# Mutating a minibinder against a DUF2442 domain-containing protein

The target, a DUF2442 domain-containing protein from unclassified Bacteroidota: MAILHVTEVEVASAENYELNVRFDDGTRRRVRLGALLEGCFAPLRDPERFAEVYVAAPGVPTWPTTVKPEGAPDEEAMELDLAPEALKEAPGEELPQRSVSAA

The starting minibinder, 76 residues long: NNIEVSEYDFTVEGVKVLLIIETDYEEKTAKVILLIKLPNGRKVIRLVGTSEDYYNMSDEEIIERVIELVKEYYVQ

The two are predicted to dock like this:
């Protein structure tokens, strides 16, 4: 199994649940995550929550404080993250590299 | 409804893990989710993936893979 990390994440469209991600192998993908936002991930269907994504160490896209048991204090909240491999396999397309030395 | 749920809990080097495997016999896929409690109190739900590959793995094989993943991403 290849060990992948995400080095950058950008919200391409919160309304359509799209992210631009850069992996540590240098590739970039625009990923469409709508089909994954079910069950415990369903709160991320709120575009404002979806837009809160950040890269947590050691390189995993993470959403802060998106799931909390009803009536519980904030310290019981759980963060959500997605495996970088799931982002590699998600619907989407590879994006052009920012710099291309061989062209 | 053809979805079966299996749960396994274990600890990997201080990281508490609840592994949830949701097997969809109609789609022939398995969804693998981790509920993780780190030693510092941080709690994370990870979607590992949904695939035919996980459907075709034994629970033991999935557990071994998850232990490896937890060591790589959450053990400091």
């Amino acid at each position: 199994m290849a060990i992948l990390h995400v080095t950058e994440v950008e919200v391409a469209s919160a309304e359509n649940y799209e992210l631009n991600v850069r992996f540590d192998d240098g590739t970039r993908r625009r990923v469409r995550l709508g089909a994954l936002l079910e069950g415990c991930f369903a709160p991320l269907r709120d575009p404002e929550r979806f837009a809160e994504v950040y890269v947590a160490a050691p390189g995993v896209p993470t959403w802060p404080t998106t799931v909390k048991p009803e009536g519980a204090p904030d310290e019981e909240a759980m963060e959500l993250d997605l495996a970088p491999e799931a982002l590699k396999e998600a619907p989407g397309e590879e994006l052009p590299q920012r710099s291309v030395s061989a062209a | 409804n053809n979805i079966e749920v299996s749960e396994y809990d274990f600890t990997v080097e201080g990281v508490k893990v609840l592994l949830i495997i949701e097997t969809d016999y109609e789609e022939k896929t398995a969804k693998v989710i981790l509920l993780i409690k780190l030693p510092n109190g941080r709690k994370v739900i990870r979607l590992v993936g949904t695939s035919e590959d996980y459907y075709n793995m034994s629970d033991e094989e999935i557990i071994e893979r998850v232990i490896e993943l937890v060591k790589e991403y959450y053990v400091q």

The binder's fourth strand pairs with the target strand around E79 to L82, through backbone hydrogen bonds from binder K43, I45 and L47. Target L36, F41, M78, L80 and L82 form a hydrophobic surface, with acidic residues nearby. The binder's second helix lies against target I3, H5 and P84.

All structures and outcomes here are computed, not measured. Mutations always refer to the binder.

## Candidate 1: T50I + Y73W

Hypothetically, would T50I + Y73W make the starting design bind better or worse?

Result: Far better, by prediction. On strand 4, T50 has no steady partner, whereas the nonpolar isoleucine reaches target L36, plausibly extending the hydrophobic interface. On helix 2, tryptophan trades tyrosine's contacts with target L4, H5, V60 and P84 for A83. Neither mutation can be credited alone, and both carry forward as the best design so far.

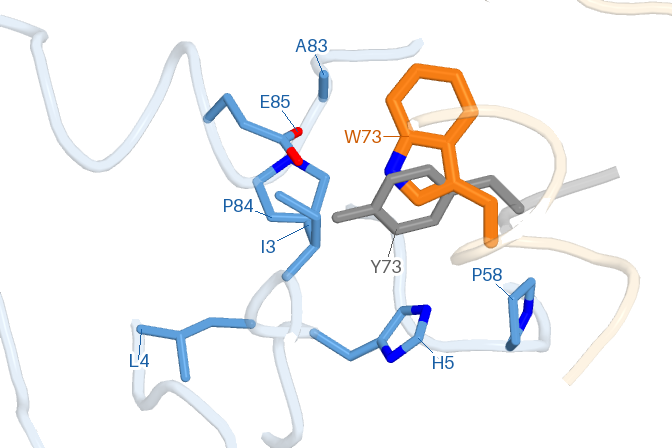
Y73W near target I3, H5, A83 and P84, with the old side chain gray, the new one orange and target residues blue. Each close-up shows one of several predicted models, with close polar atoms joined by dashes; the text counts only contacts that most of the models share.

## Candidate 2: K43R + L69Q

Does K43R + L69Q improve, impair or maintain binding relative to the best design so far?

Result: It is predicted to impair binding greatly. Arginine keeps the strand pairing but loses lysine's hydrogen bond to the target E75 backbone. On helix 2, polar glutamine gives up leucine's packing against target I3 and E85. New polar contacts from binder Y54 and R65 to target E85 apparently cannot compensate.

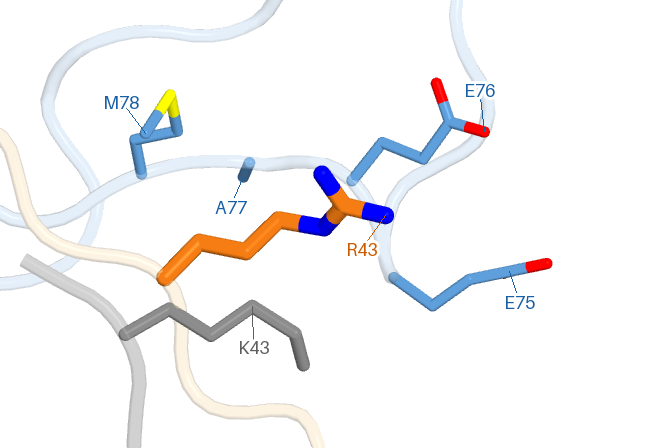
K43R beside target E75, E76, A77 and M78.

## Candidate 3: K43R + L47A

How does predicted affinity change with K43R + L47A?

Result: Predicted affinity falls sharply. Arginine again loses the bond to target E75. Alanine preserves the backbone bonds at position 47 and still meets target L36 and F41, but no longer reaches L82, which may leave the hydrophobic surface underfilled.

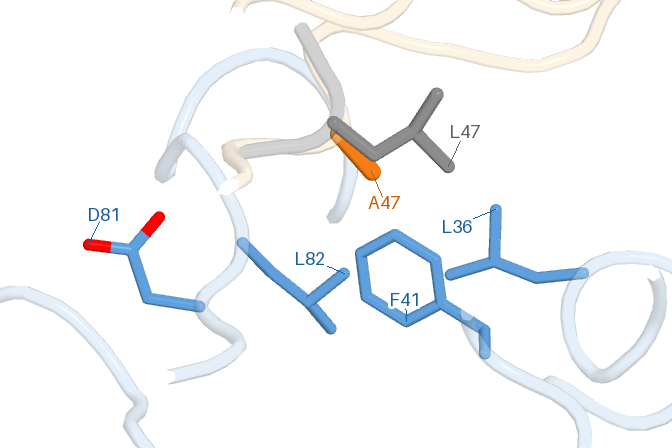
L47A among target L36, F41, D81 and L82.

## Candidate 4: L35A + V48A

How would you characterise the impact of L35A + V48A on the bound state?

Result: The modelled bound state is strongly destabilised. Shortening L35 on strand 3 keeps target M78 but loses P69, and position 48 loses its backbone hydrogen bond with target A86. Alanine favours strands less than valine does, so the sheet may also loosen.

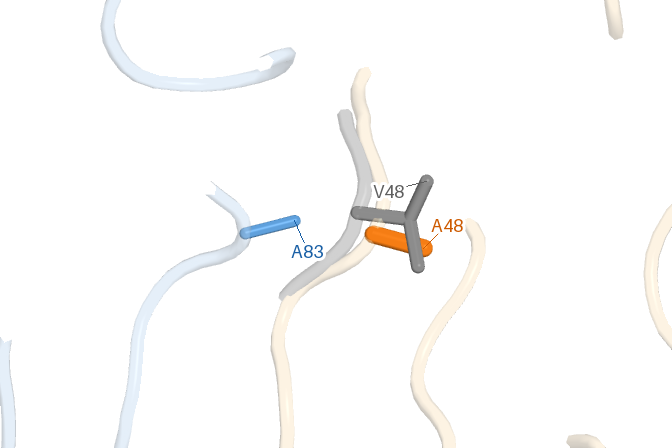
V48A next to target A83.

## Candidate 5: I50F + W73M

Would I50F + W73M make this binder worse or better?

Result: Far worse, in the prediction. Phenylalanine keeps target L36 and adds A86, E89 and A90, while methionine touches target I3 instead of A83. However, binder D53 now sits near the like-charged target E89, and links to target E75, E76 and V67 disappear. Extra contacts at one spot need not improve the whole interface.

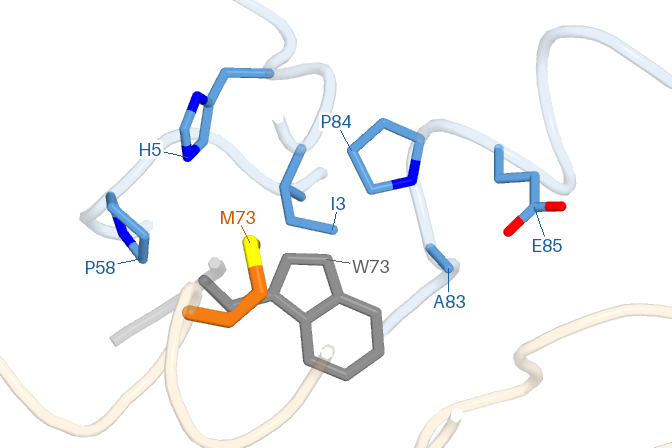
W73M with target I3, H5, A83 and E85.

## Candidate 6: R42W + I45R

What is your estimate for R42W + I45R: is binding improved, impaired or maintained?

Result: Binding is expected to be severely impaired, and no reliable complex emerges. Beforehand, R42 bonds with target Y54 and E79, and I45 nestles among target F41, V67, M78 and L80. Burying a charge there is probably costly, and tryptophan cannot replace R42's salt bridge.

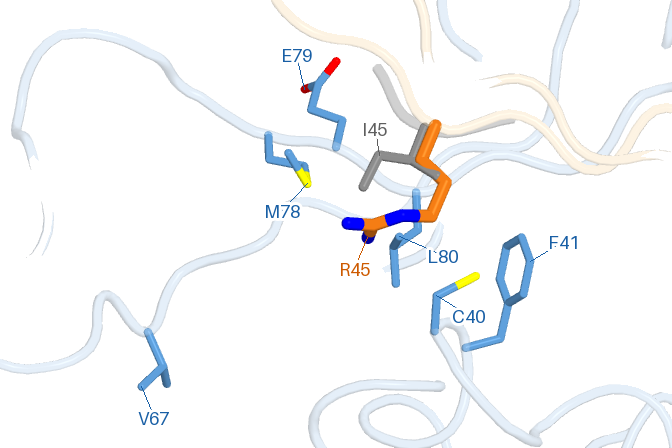
I45R amid target F41, V67, M78 and L80.

## Candidate 7: G49Q + W73R

What happens to predicted affinity with G49Q + W73R?

Result: Predicted affinity drops steeply, and the binder's placement becomes uncertain. G49 only grazes target A86, and W73 rests on target A83. Glutamine may crowd a spot that had no side chain, and arginine replaces a broad ring with a flexible charge, but no dependable contacts confirm either explanation.

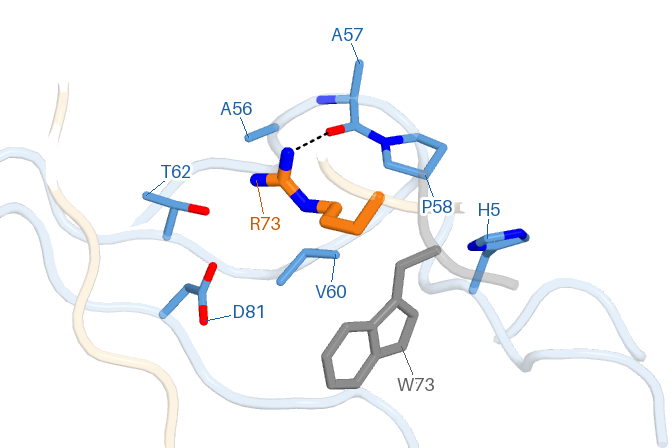
W73R near target H5, P58, V60 and D81.

## Candidate 8: R42H + E72A

What does R42H + E72A do to the bound state?

Result: The modelled bound state is stabilised. Histidine replaces the salt bridge to target E79 with a hydrogen bond and loses target Y54. On helix 2, alanine gives up glutamate's contact with target I3. Meanwhile binder V44 gains target E79, and W73 forms a backbone hydrogen bond with target H5. Shorter side chains may let their neighbours settle closer. Both mutations join the best design so far.

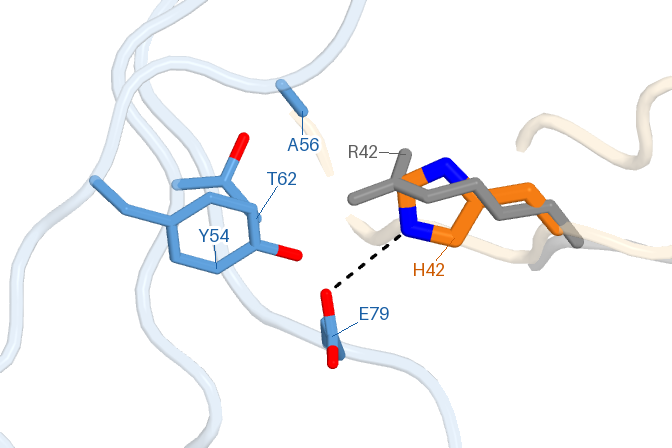
R42H with target Y54, A56, T62 and E79.

## Candidate 9: L35Y + V44P

Would binding be better or worse with L35Y + V44P?

Result: Far worse, as computed, with no trustworthy bound arrangement. L35 had touched target P69 and M78, and V44 target E79 and D81. Proline lacks an amide hydrogen and probably distorts the pairing strand, while tyrosine may be too bulky for leucine's place.

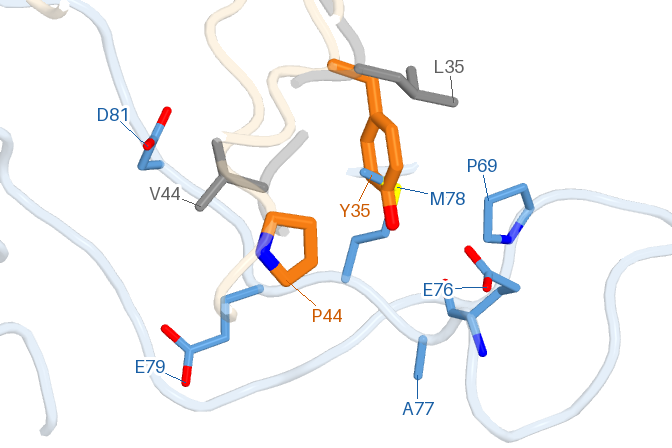
L35Y + V44P laid onto the earlier design's pose, by target P69, M78, E79 and D81.

## Candidate 10: K43Y + L69I

Is K43Y + L69I likely to improve, impair or maintain binding?

Result: It is predicted to impair binding badly, and the complex cannot be placed with confidence. K43 had bonded to the backbone of target E75 and E79, while L69 lay against target E85. Tyrosine removes a flexible positive charge beside an acidic loop, and isoleucine suits helices less than leucine. Either could contribute.

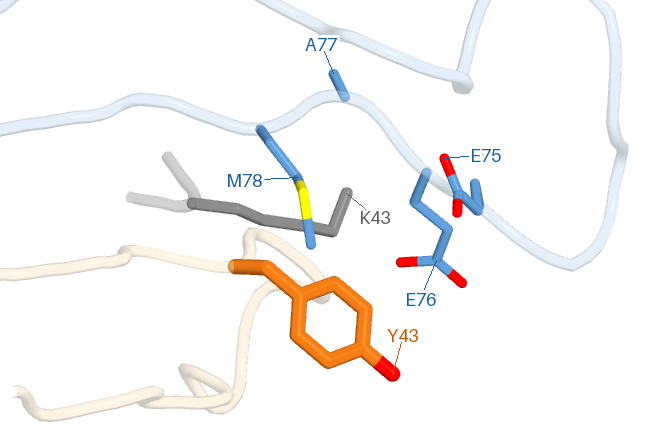
K43Y alongside target E75 to M78.

## Candidate 11: R65K + Y74F

Where does predicted affinity go with R65K + Y74F?

Result: Predicted affinity falls a long way. Neither arginine nor lysine at helix position 65 steadily contacts the target. Without its hydroxyl, the ring at 74 no longer holds target P58, and binder K43 loses its backbone pairing with target E79. The hydroxyl may help seat the helix, though its effect is not isolated.

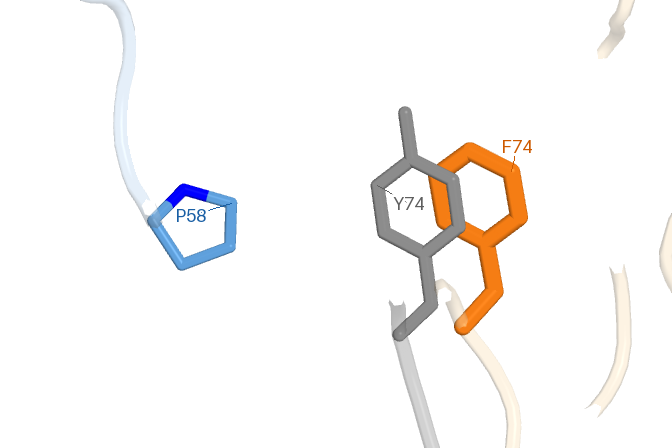
Y74F near target P58.

## Candidate 12: L69I + Y74W

How does the bound state respond to L69I + Y74W?

Result: The computed bound state is greatly destabilised. Position 69 shifts from target E85 to M1, and tryptophan loses target P58 without finding another steady partner. Binder V44 also lets go of target E79. An aromatic ring alone seems insufficient at 74.

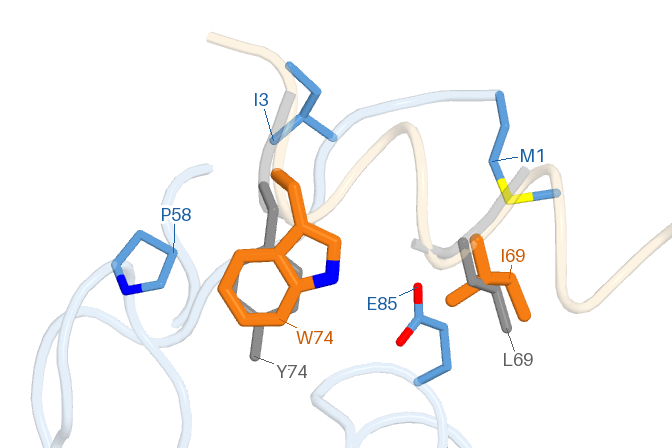
L69I + Y74W with target M1, I3, P58 and E85.

## Candidate 13: L47I + V48I

Hypothetically, is the binder better or worse with L47I + V48I?

Result: Far worse, according to the prediction. I47 keeps all of leucine's partners, and I48 presses on target A83, which valine only brushes, so the local contacts do not explain the outcome. Farther away, binder V44 loses target E79 and D81, and L69 loses target E85, suggesting a shifted fit.

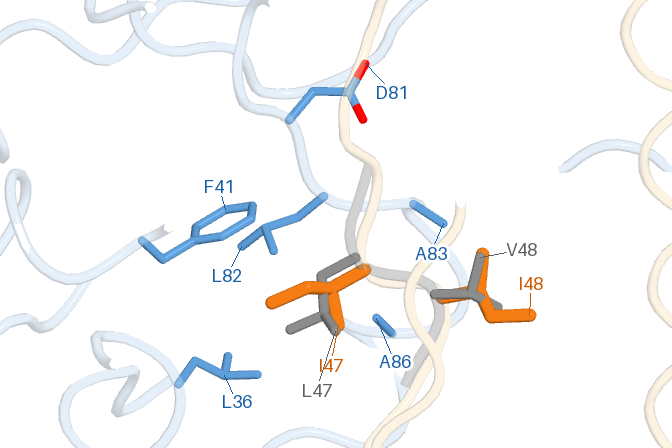
L47I + V48I among target L36, F41, L82, A83 and A86.

## Candidate 14: I36Q + V48I

Would you expect I36Q + V48I to improve, impair or maintain binding?

Result: A large impairment is predicted. Before and after, binder position 36 merely skims target M78, and position 48 skims target A83, E85 and A86. Binder K37 loses its salt bridge to target E76, but K43 gains one. These contacts explain little, and the cost may lie in the binder's own packing.

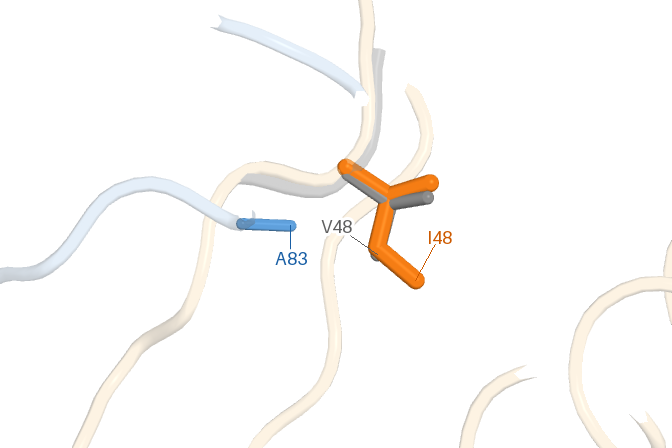
V48I beside target A83.

## Candidate 15: L47F + L69N

What change in predicted affinity follows L47F + L69N?

Result: Predicted affinity falls. Phenylalanine retains leucine's hydrophobic partners and backbone bonds and adds target A86. The short, polar asparagine hardly reaches target E85, and binder W73 loses its hold on that residue too. The loss appears to lie along the helix, although the mutations are not separated.

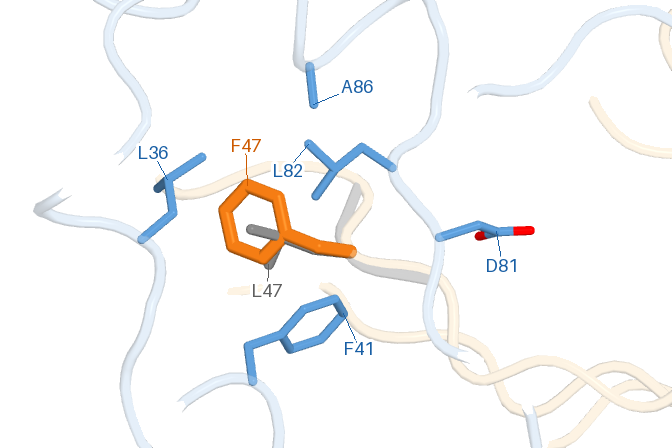
L47F among target L36, F41, L82 and A86.

## Candidate 16: L35F + V44I

How would you describe the effect of L35F + V44I on the bound state?

Result: The predicted bound state is heavily destabilised. Phenylalanine keeps target M78 but loses P69, and isoleucine makes only glancing contact with target E79 and D81, where valine sat against both. Binder W73 also parts from target H5 and E85. The added bulk may push the surfaces out of alignment.

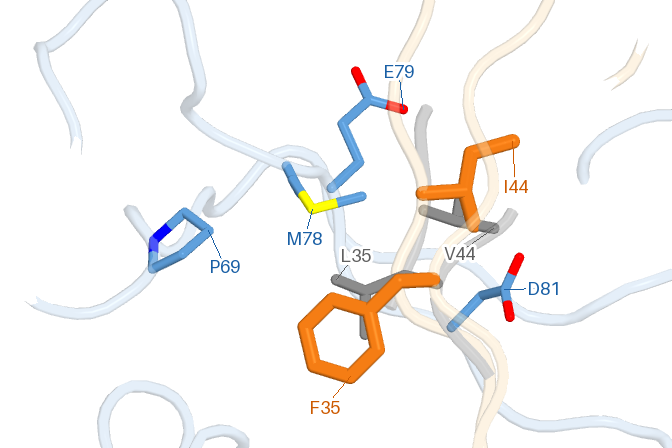
L35F + V44I by target P69, M78, E79 and D81.

## Candidate 17: H42Y + I45H

Would H42Y + I45H leave the binder worse or better at binding?

Result: Far worse, by prediction, with no convincing docked structure. H42 had hydrogen-bonded to target E79, and I45 had filled the space among target F41, V67, M78 and L80. A polar histidine probably suits that nonpolar site poorly, though the larger tyrosine may share the blame.

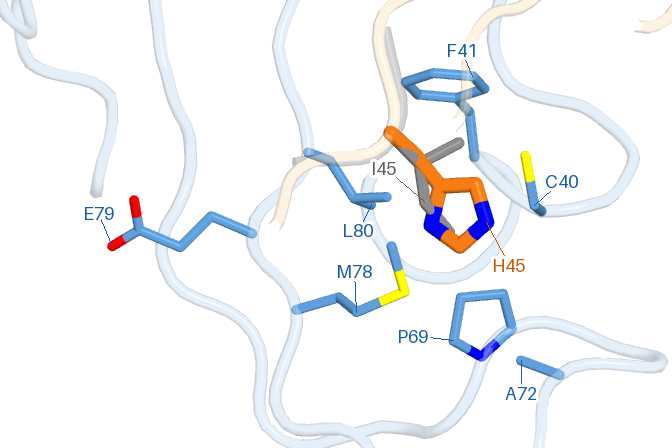
I45H amid target C40, F41, M78 and L80.

## The best design overall

Candidate 8 carries R42H + T50I + E72A + Y73W and is predicted to bind far better than the start, with a confidently modelled interface.

Its sequence: NNIEVSEYDFTVEGVKVLLIIETDYEEKTAKVILLIKLPNGHKVIRLVGISEDYYNMSDEEIIERVIELVKAWYVQ

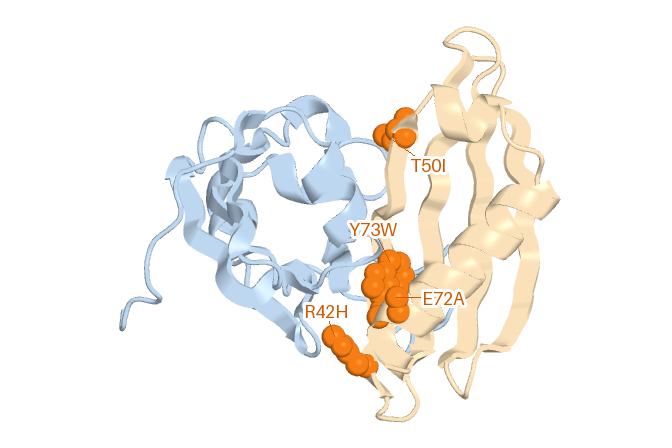
The whole final complex, with the target pale blue, the binder pale orange and side chains that differ from the start as orange spheres.

## What does this target want from a binder?

The predictions favour a regular binder strand whose positions 43, 45 and 47 pair with the backbone of target E79, D81 and A83. Nonpolar I45 and L47 cover the hydrophobic surface, with L35 alongside against target P69 and M78. Around them, binder K37 and R46 form salt bridges with target E76 and D81, while K43 and H42 hydrogen-bond to target E75 and E79.

On the binder's helix, they favour L69 and W73 against target E85, and Y74 against target P58. The gains come from I50 together with W73, and H42 together with A72. Since every candidate pairs mutations, preferences at single positions remain inferences.

The predictions argue against charged or polar residues at binder positions 45 and 69, proline in the pairing strand, replacing K43 or Y74, and shrinking or enlarging L35 and V48. Even chemically conservative pairs fare poorly here, so side-chain shape appears to matter alongside hydrophobicity.